# Reading an antibody interface on a TfoX C-terminal domain

One aspartate on the target sits in a ring of antibody side chains drawn from both heavy and light chains. The target is a TfoX C-terminal domain-containing protein from Alphaproteobacteria.

Target sequence: MSDLETLPNIGKVLARRLQTAGIGSSAELRRLGDAAAFRRLRAVLPDDACVSTRLALAGAVRGVRWHDLDPALRQKLAAEAKAPS

Starting antibody Fv: VH: QVQLQQSGPRLVRPSQTLSLTCAISGDSISSSTATWSWIRQSPSRGLEWLGRTWRKSSWYNDYAVSVKSRITVNPDTSRNQFTLQLNSVTPEDTALYYCARTGGGGDYGSYTLFDYWGQGTLVTVSS VL: QSALTQPASVSGSPGQSITISCTGTSSDIGGGWGVNWYQQHPDKAPKVLLYEDSQRPSGVSSRFSGSKSGNTASLTISGLQAEDQADYHCSSLDDDQLYVFGGGTKLTVL

The two are predicted to dock like this:
């Protein structure tokens, strides 16, 4: 069991997706960064999970629940995750 | 207009497999922005999301923990439909079953809304 | 079981306001994942009523409003009308981006 589930916003399924994408630990996720991690996941995620996953990763890397992120950052990331790739 | 039309048996015996089909018109099951779910409803538990399938680089699935050992959701691209199979049913699986779509890029700005639903299929599990 | 908790039934008279609660955990509603509400009339499939806690789709009356605090979301119906008699369901994502629903609330208009 990786330590990814100890991060805020990351449950068992999201941790498994990160592991499948080659991101096996919290240290690796922080090193890679949330934007790059999301780009790897986006190719396989269902669209109804894209916005929430983008925010979950941003919060996890910063050590906060996603709704405690800066409001301008939240809005920007949500809009980018909604846009077609 | 997107429409979802369900079909399948309404009576299933315990220990057998419940199998339902959802035929899609007005959209493609292979849409990269749509996600296709099965949801059931019973008086004792209300609505219960069971699982979804979607198309990206390949076909993928997510299943609810409560049923993941028994459930399969399969696309059929040639018929533009998807199926639910629930193995080893018991009377507790008696419910009104719905298929439903969620999708991105709608006017609501939310991708988590079930915007189109099938008509519902009441499945009774009894001997 | 990560089902959200709703009262089984509520009632009100025409013109009154009523509130339906939807309580989850820190891993779903309390985690900040948006809450959606569906209205379901007898023998019909559910239909969208509110999304992302409080957003109304076009065509939904401003008598319907939503709020959220902590682990609890609330649907408020003001100026209650006979056609509001229906079942009401809440849903959220959880920390695994899977859906959870409430048990549903039957609203009776007396």
């Amino acid at each position: 069991m990786s330590d990814l589930e100890t991060l805020p916003n990351i449950g068992k399924v999201l941790a498994r997706r990160l592991q499948t994408a080659g991101i096996g630990s919290s240290a690796e996720l922080r090193r890679l960064g949330d934007a790059a991690a999301f780009r790897r996941l986006r190719a396989v995620l269902p669209d109804d999970a894209c916005v929430s996953t983008r925010l979950a990763l941003a919060g996890a890397v910063r050590g906060v629940r996603w709704h405690d992120l800066d409001p301008a950052l939240r809005q920007k990331l949500a809009a980018e995750a909604k846009a077609p790739s | 207009q997107v429409q979802l039309q369900q079909s399948g048996p309404r009576l299933v015996r315990p220990s057998q497999t419940l199998s339902l089909t959802c035929a899609i018109s007005g959209d493609s099951i292979s849409s990269s922005t749509a996600t296709w779910s099965w949801i059931r409803q019973s008086p004792s538990r209300g609505l219960e999301w069971l699982g979804r399938t979607w198309r990206k680089s390949s076909w993928y699935n997510d299943y609810a923990v409560s049923v993941k050992s028994r459930i399969t959701v399969n696309p059929d691209t040639s018929r533009n439909q998807f199926t639910l199979q629930l193995n080893s049913v018991t009377p507790e699986d008696t419910a009104l079953y719905y298929c439903a779509r969620t999708g991105g890029g709608g006017d609501y700005g939310s991708y988590t809304l079930f915007d189109y639903w099938g008509q519902g299929t009441l499945v009774t599990v009894s001997s | 079981q990560s089902a959200l908790t709703q009262p089984a039934s509520v009632s009100g008279s025409p013109g009154q306001s009523i509130t339906i609660s939807c309580t989850g955990t820190s891993s779903d509603i309390g985690g900040g994942w948006g809450v959606n509400w569906y209205q379901q009339h007898p023998d019909k499939a559910p239909k969208v009523l509110l999304y992302e806690d409080s957003q109304r789709p076009s065509g939904v009356s401003s008598r319907f409003s939503g709020s959220k605090s902590g682990n609890t979301a609330s649907l408020t119906i003001s100026g209650l009308q006979a056609e509001d008699q229906a079942d009401y369901h809440c849903s959220s994502l959880d920390d695994d981006q899977l859906y959870v629903f409430g048990g549903g609330t039957k609203l009776t208009v007396l």

Every structure and binding outcome here is a computed prediction, not a measurement. Numbering runs sequentially along each chain; antibody residues are marked heavy or light, and unmarked residues are the target's.

That aspartate is D48. It forms a salt bridge with heavy R52 and hydrogen bonds with heavy T35, heavy T102 and light Y99. Each candidate is made from and compared with the parent sequence, the best design so far, and only improvements carry forward.

## Around D48 and the G11–V13 backbone

What happens when heavy W54→Q in CDR-H2 accompanies light D96→Y in CDR-L3?

Prediction: The pair is severely damaging in silico, leaving no reliable pose. In the parent sequence, heavy W54 rests against L45 and P46 and hydrogen-bonds to the V44 backbone, while light D96 bonds to the backbone of K12 and V13. This candidate cannot separate the two effects.

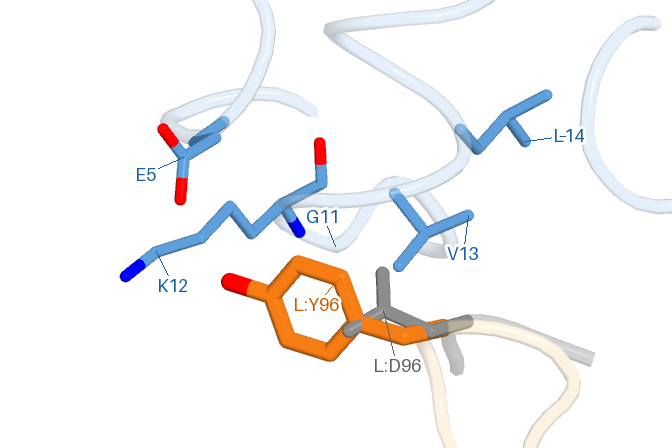
Light D96→Y overlaid on the parent pose near G11, K12 and V13, with the old side chain gray, the new orange and target residues blue. Here and below, any dashes link polar atoms that lie close in one sampled model; the text goes by what most predictions agree on, which may be fewer bonds.

How does heavy T35→W in CDR-H1 fare?

Prediction: It is expected to reduce affinity sharply. Threonine hydrogen-bonds to D48, whereas the candidate has no dependable pose. Tryptophan is probably too large for this crowded spot.

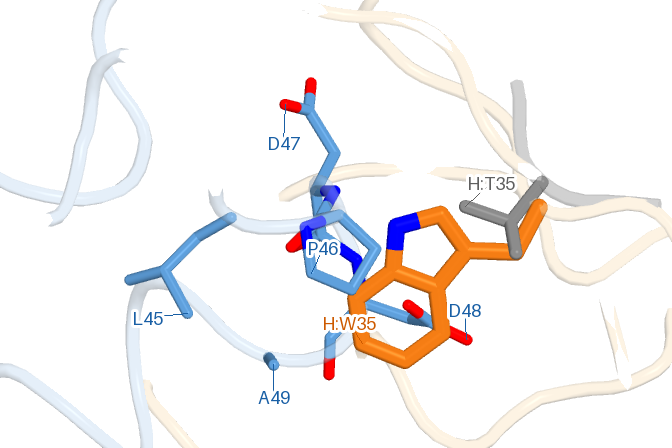
Heavy T35→W overlaid on the parent pose beside P46, D47 and D48.

What about light Y99→R in CDR-L3?

Prediction: It is predicted to be tolerated, without gain. A salt bridge to D48 replaces tyrosine's hydrogen bond and packing. Meanwhile, heavy T35 loses D48 and heavy K56 loses its bond to the L45 backbone, perhaps cancelling any benefit.

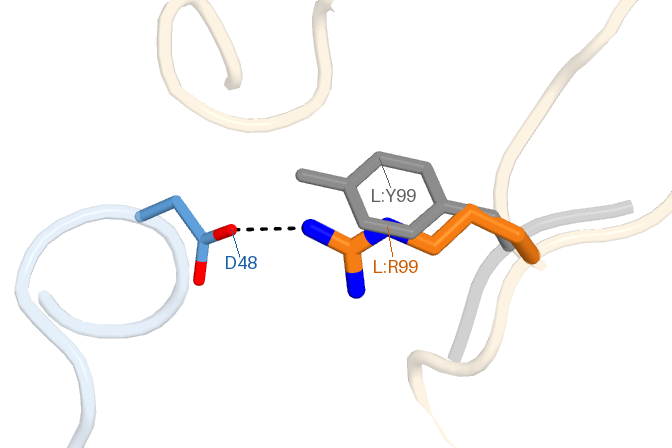
Light Y99→R beside D48.

What follows from heavy W54→M?

Prediction: This candidate greatly underperforms in silico and cannot be placed confidently. Methionine is hydrophobic, but likely replaces neither the flat ring against L45 and P46 nor the hydrogen bond to V44.

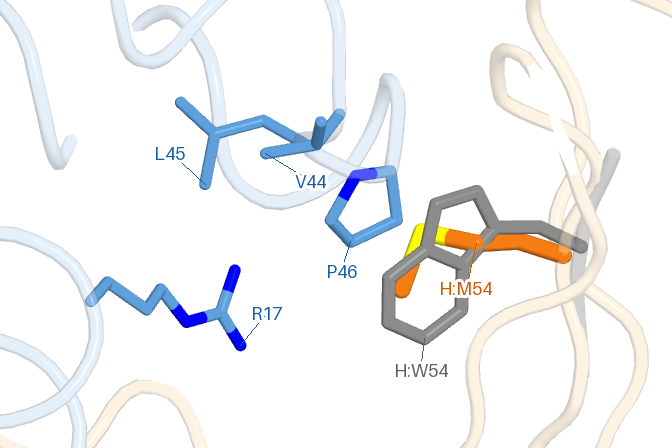
Heavy W54→M overlaid on the parent pose near V44, L45 and P46.

How do heavy T35→S and light Q97→A, in CDR-L3, fare together?

Prediction: They are expected to reduce affinity. Serine only grazes D48, losing threonine's hydrogen bond, while alanine keeps glutamine's contact with A49. Light D96 also loses both backbone bonds. Either substitution could be responsible.

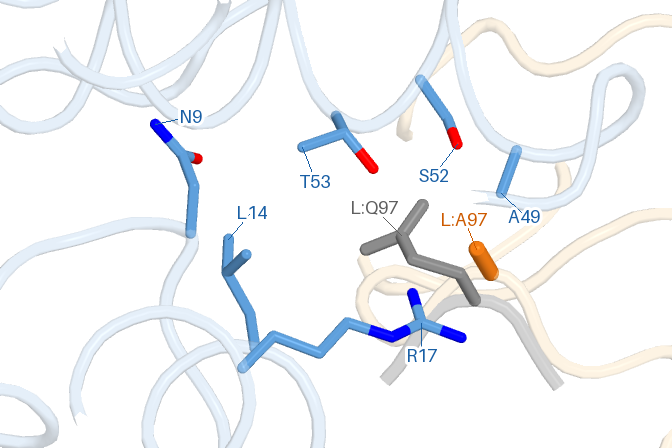
Light Q97→A near A49, S52 and T53.

What does light Y99→W do?

Prediction: It is predicted to be damaging. No trustworthy pose emerges, but the bulkier ring may be unable to offer D48 a polar partner as tyrosine and arginine do.

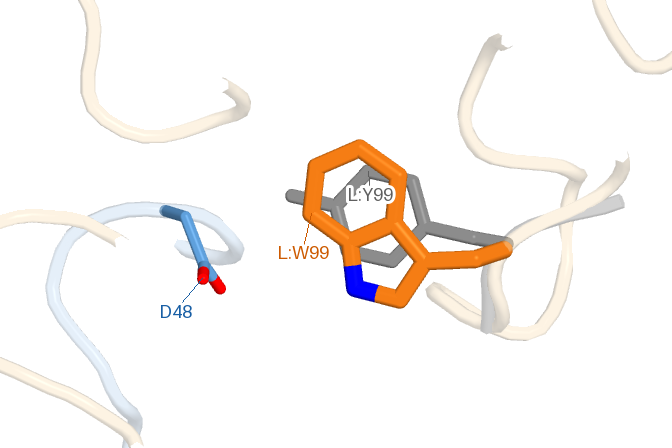
Light Y99→W beside D48.

And light D96→T?

Prediction: A large drop in affinity is expected, and the pose is uncertain. Aspartate's carboxylate plausibly suits the backbone NH groups of K12 and V13 at the start of a helix, a role that neutral, branched threonine would fill poorly.

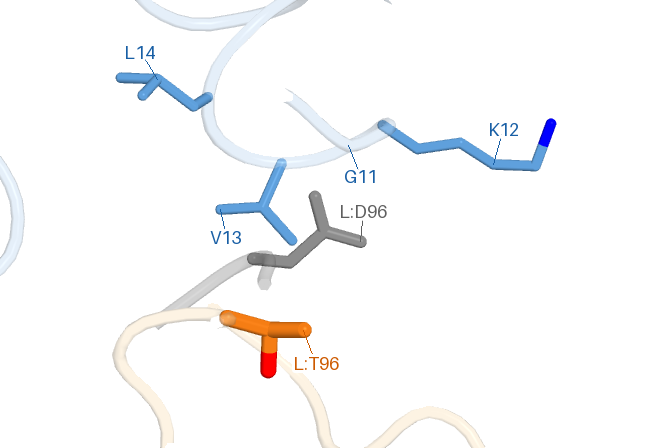
Light D96→T near G11, K12 and V13.

What if light W33→L in CDR-L1 joins light D96→V?

Prediction: The combination is predicted to be highly damaging, with no reliable pose. It removes both the ring lying against S52 and W66 and the carboxylate beside K12 and V13, so leucine's own effect is unknown.

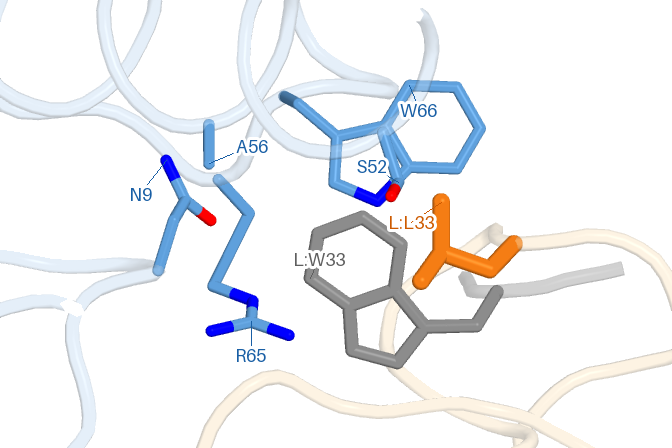
Light W33→L overlaid on the parent pose near S52 and W66.

## CDR-H3 beside D47 and D48

How does heavy Y111→N compare?

Prediction: It outperforms in silico and becomes the parent sequence. Tyrosine lies against D47, D48 and K82, whereas asparagine just brushes D48. A smaller polar residue may sit more comfortably among these charges, though the contacts alone do not explain the gain.

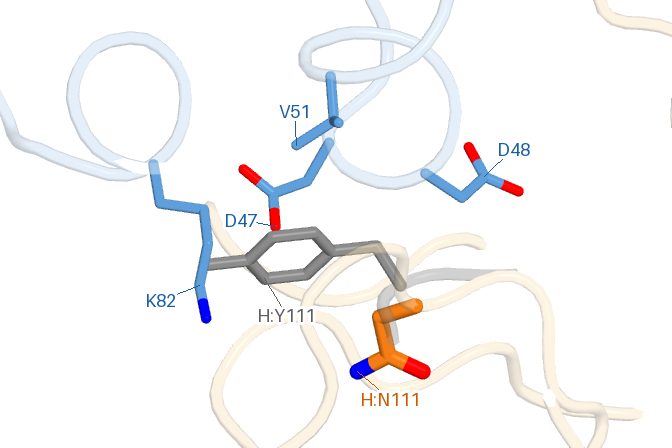
Heavy Y111→N near D47, D48 and K82.

## The light chain around R65 and W66

What comes of light D95→I in CDR-L3?

Prediction: Modelled affinity is essentially unchanged, so the parent sequence stays. Isoleucine trades the R65 salt bridge for contact with N9, and the backbone bond from light S26 to R65 disappears. That salt bridge appears dispensable.

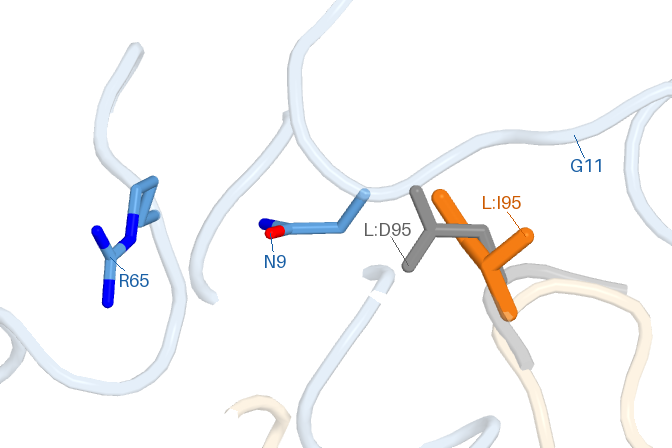
Light D95→I near N9, G11 and R65.

How do light G31→L and light W33→F act together in CDR-L1?

Prediction: They are predicted to be advantageous, and both carry forward. Phenylalanine keeps tryptophan's contacts with S52 and W66 and adds L55. Leucine only skims W66, giving up glycine's backbone bonds to W66 and H67. Added hydrophobic packing may help, but this comparison credits neither substitution alone.

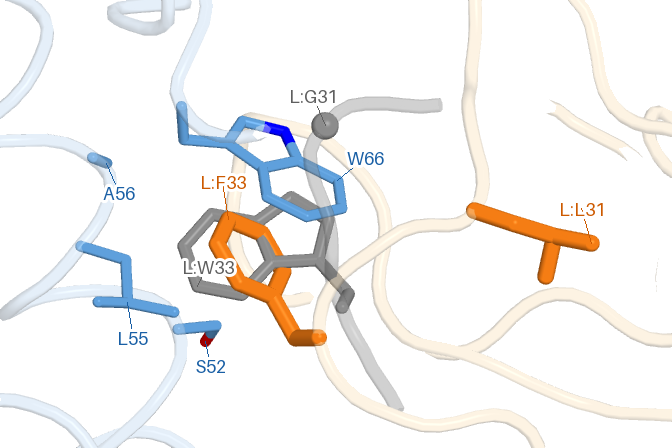
Light W33→F and light G31→L near S52, L55 and W66, with the previous binder overlaid on the new pose.

What about the neighbouring light G32→E?

Prediction: It underperforms in silico. Glycine hardly reaches W66, while glutamate contacts W66 and H67, and light S27 gains a backbone bond to R65. These additions do not explain the decline; the loop may need glycine's flexibility.

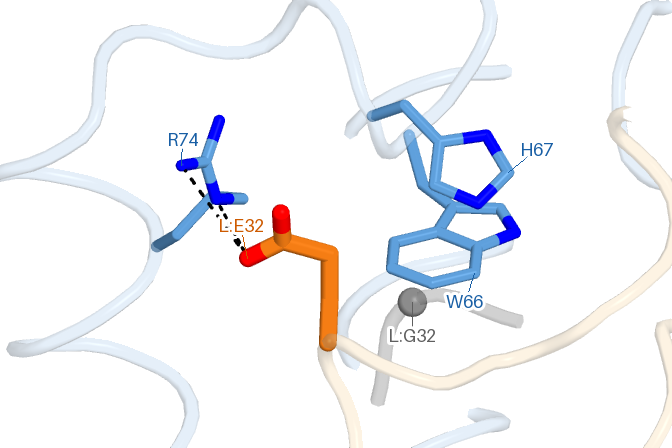
Light G32→E near W66, H67 and R74.

Where does light D95→W lead?

Prediction: It is expected to reduce affinity greatly. Tryptophan exchanges the R65 salt bridge for packing along N9, I10 and G11, and heavy T35 loses its D48 hydrogen bond. Since isoleucine is tolerated here, bulk is a likelier cause than lost charge.

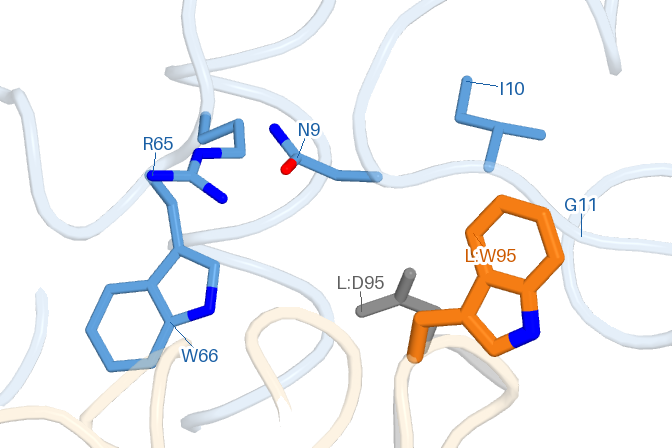
Light D95→W near N9, I10, G11 and R65.

What happens with light L31→G plus light Q97→A?

Prediction: The pair is predicted to be damaging. Glycine makes glancing contacts with R65, W66 and H67, where leucine skims W66. Alanine retains A49 but loses glutamine's contact with S52. Either shortened side chain could contribute.

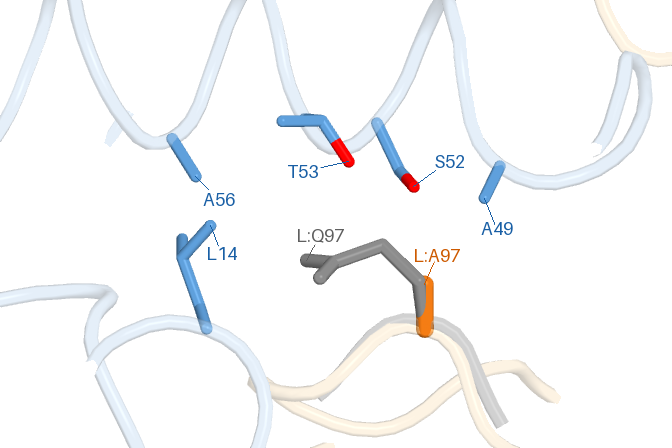
Light Q97→A near A49, S52 and T53.

## CDR-H2 along A43–D47

What is the effect of heavy K56→R?

Prediction: It is tolerated in silico, ranking about level, and lysine stays. Arginine preserves the V44 packing, L45 backbone bond and D47 salt bridge while adding contact with A43. Either long, positive side chain seems suitable.

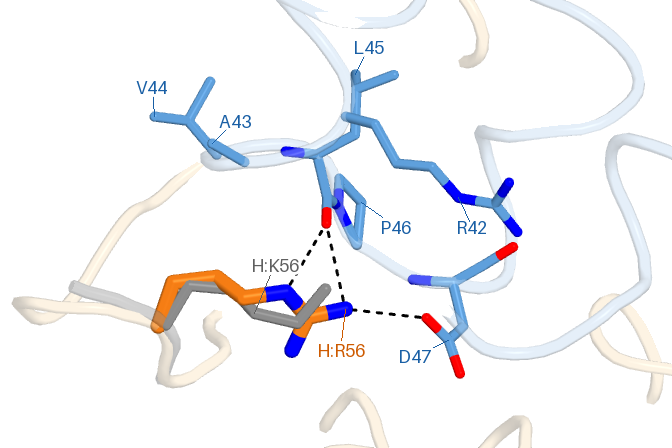
Heavy K56→R near A43, V44, L45 and D47.

## The helical face around L55

How does light F33→W fare in the current parent sequence?

Prediction: It is expected to enhance affinity and is kept. Phenylalanine touches S52, L55 and W66; tryptophan now spans V51, L55, W66, Q75 and A78. This is broader than its starting footprint, suggesting that the ring settles differently with light L31 nearby.

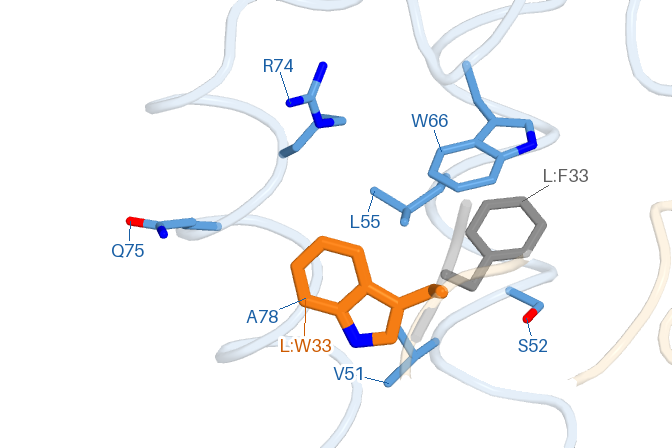
Light F33→W among V51, L55, W66, Q75 and A78.

And light W33→G?

Prediction: The candidate underperforms in silico. Glycine makes no lasting contact, vacating the surface that tryptophan covers. Light L31 picks up S52 and W66 but loses its backbone bond to H67, which seems insufficient compensation.

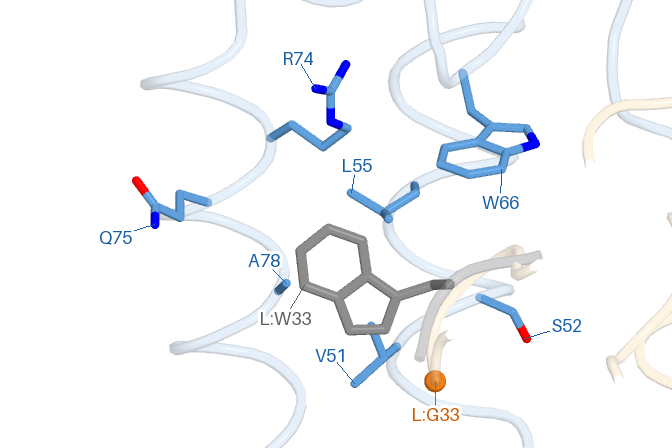
Light W33→G among V51, L55, W66, Q75 and A78.

## CDR-H3 and the acidic pair

What does heavy N111→K bring?

Prediction: It is expected to reduce affinity. In this parent sequence, asparagine lies against D47 and D48; lysine does too, without forming a salt bridge. Light D28 gains contacts with W66 and H67, but heavy T35 loses packing against D48, light L31 its H67 bond, and light W33 its L55 contact. The longer side chain may shift the whole interface.

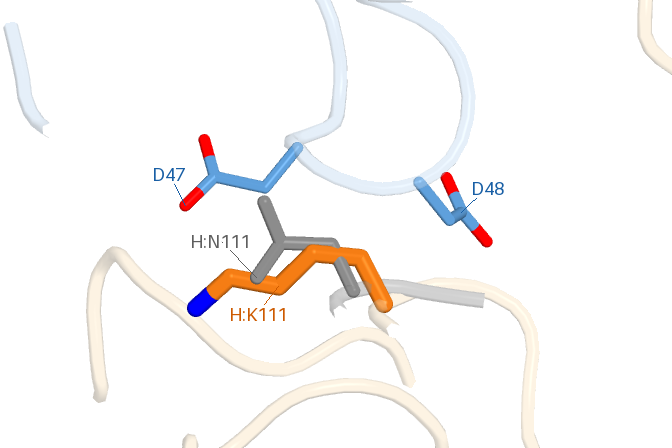
Heavy N111→K beside D47 and D48.

## The whole interface

The best design carries heavy Y111→N and light G31→L, with light W33 restored, and it far outperforms the start in silico.

Final sequence: VH: QVQLQQSGPRLVRPSQTLSLTCAISGDSISSSTATWSWIRQSPSRGLEWLGRTWRKSSWYNDYAVSVKSRITVNPDTSRNQFTLQLNSVTPEDTALYYCARTGGGGDYGSNTLFDYWGQGTLVTVSS VL: QSALTQPASVSGSPGQSITISCTGTSSDIGLGWGVNWYQQHPDKAPKVLLYEDSQRPSGVSSRFSGSKSGNTASLTISGLQAEDQADYHCSSLDDDQLYVFGGGTKLTVL

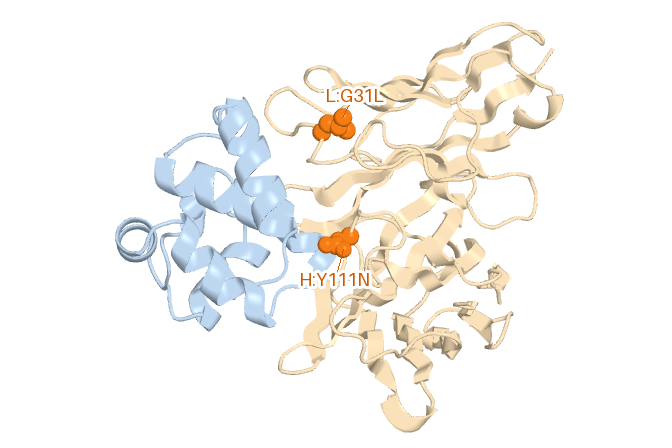
The final complex, with the target pale blue, the binder pale orange and side chains that differ from the start as orange spheres.

The predictions favor surrounding D48 with polar partners that fit: threonine at heavy 35, arginine at heavy 52, and tyrosine or arginine at light 99. At heavy 111, compact asparagine is preferred to tyrosine or lysine. Along V44–D47, they favor tryptophan at heavy 54 and a positive side chain at heavy 56.

On the light chain, they favor aspartate at 96 against G11–V13 and tryptophan at 33 across L55 and W66, supported by leucine at 31 and glycine at 32. Glutamine at light 97 may help, though it is only tested in paired substitutions.

They argue against tryptophan at heavy 35, light 95 or light 99, against replacing heavy W54 or light D96, and against assuming that an extra contact or a complementary charge improves the fit.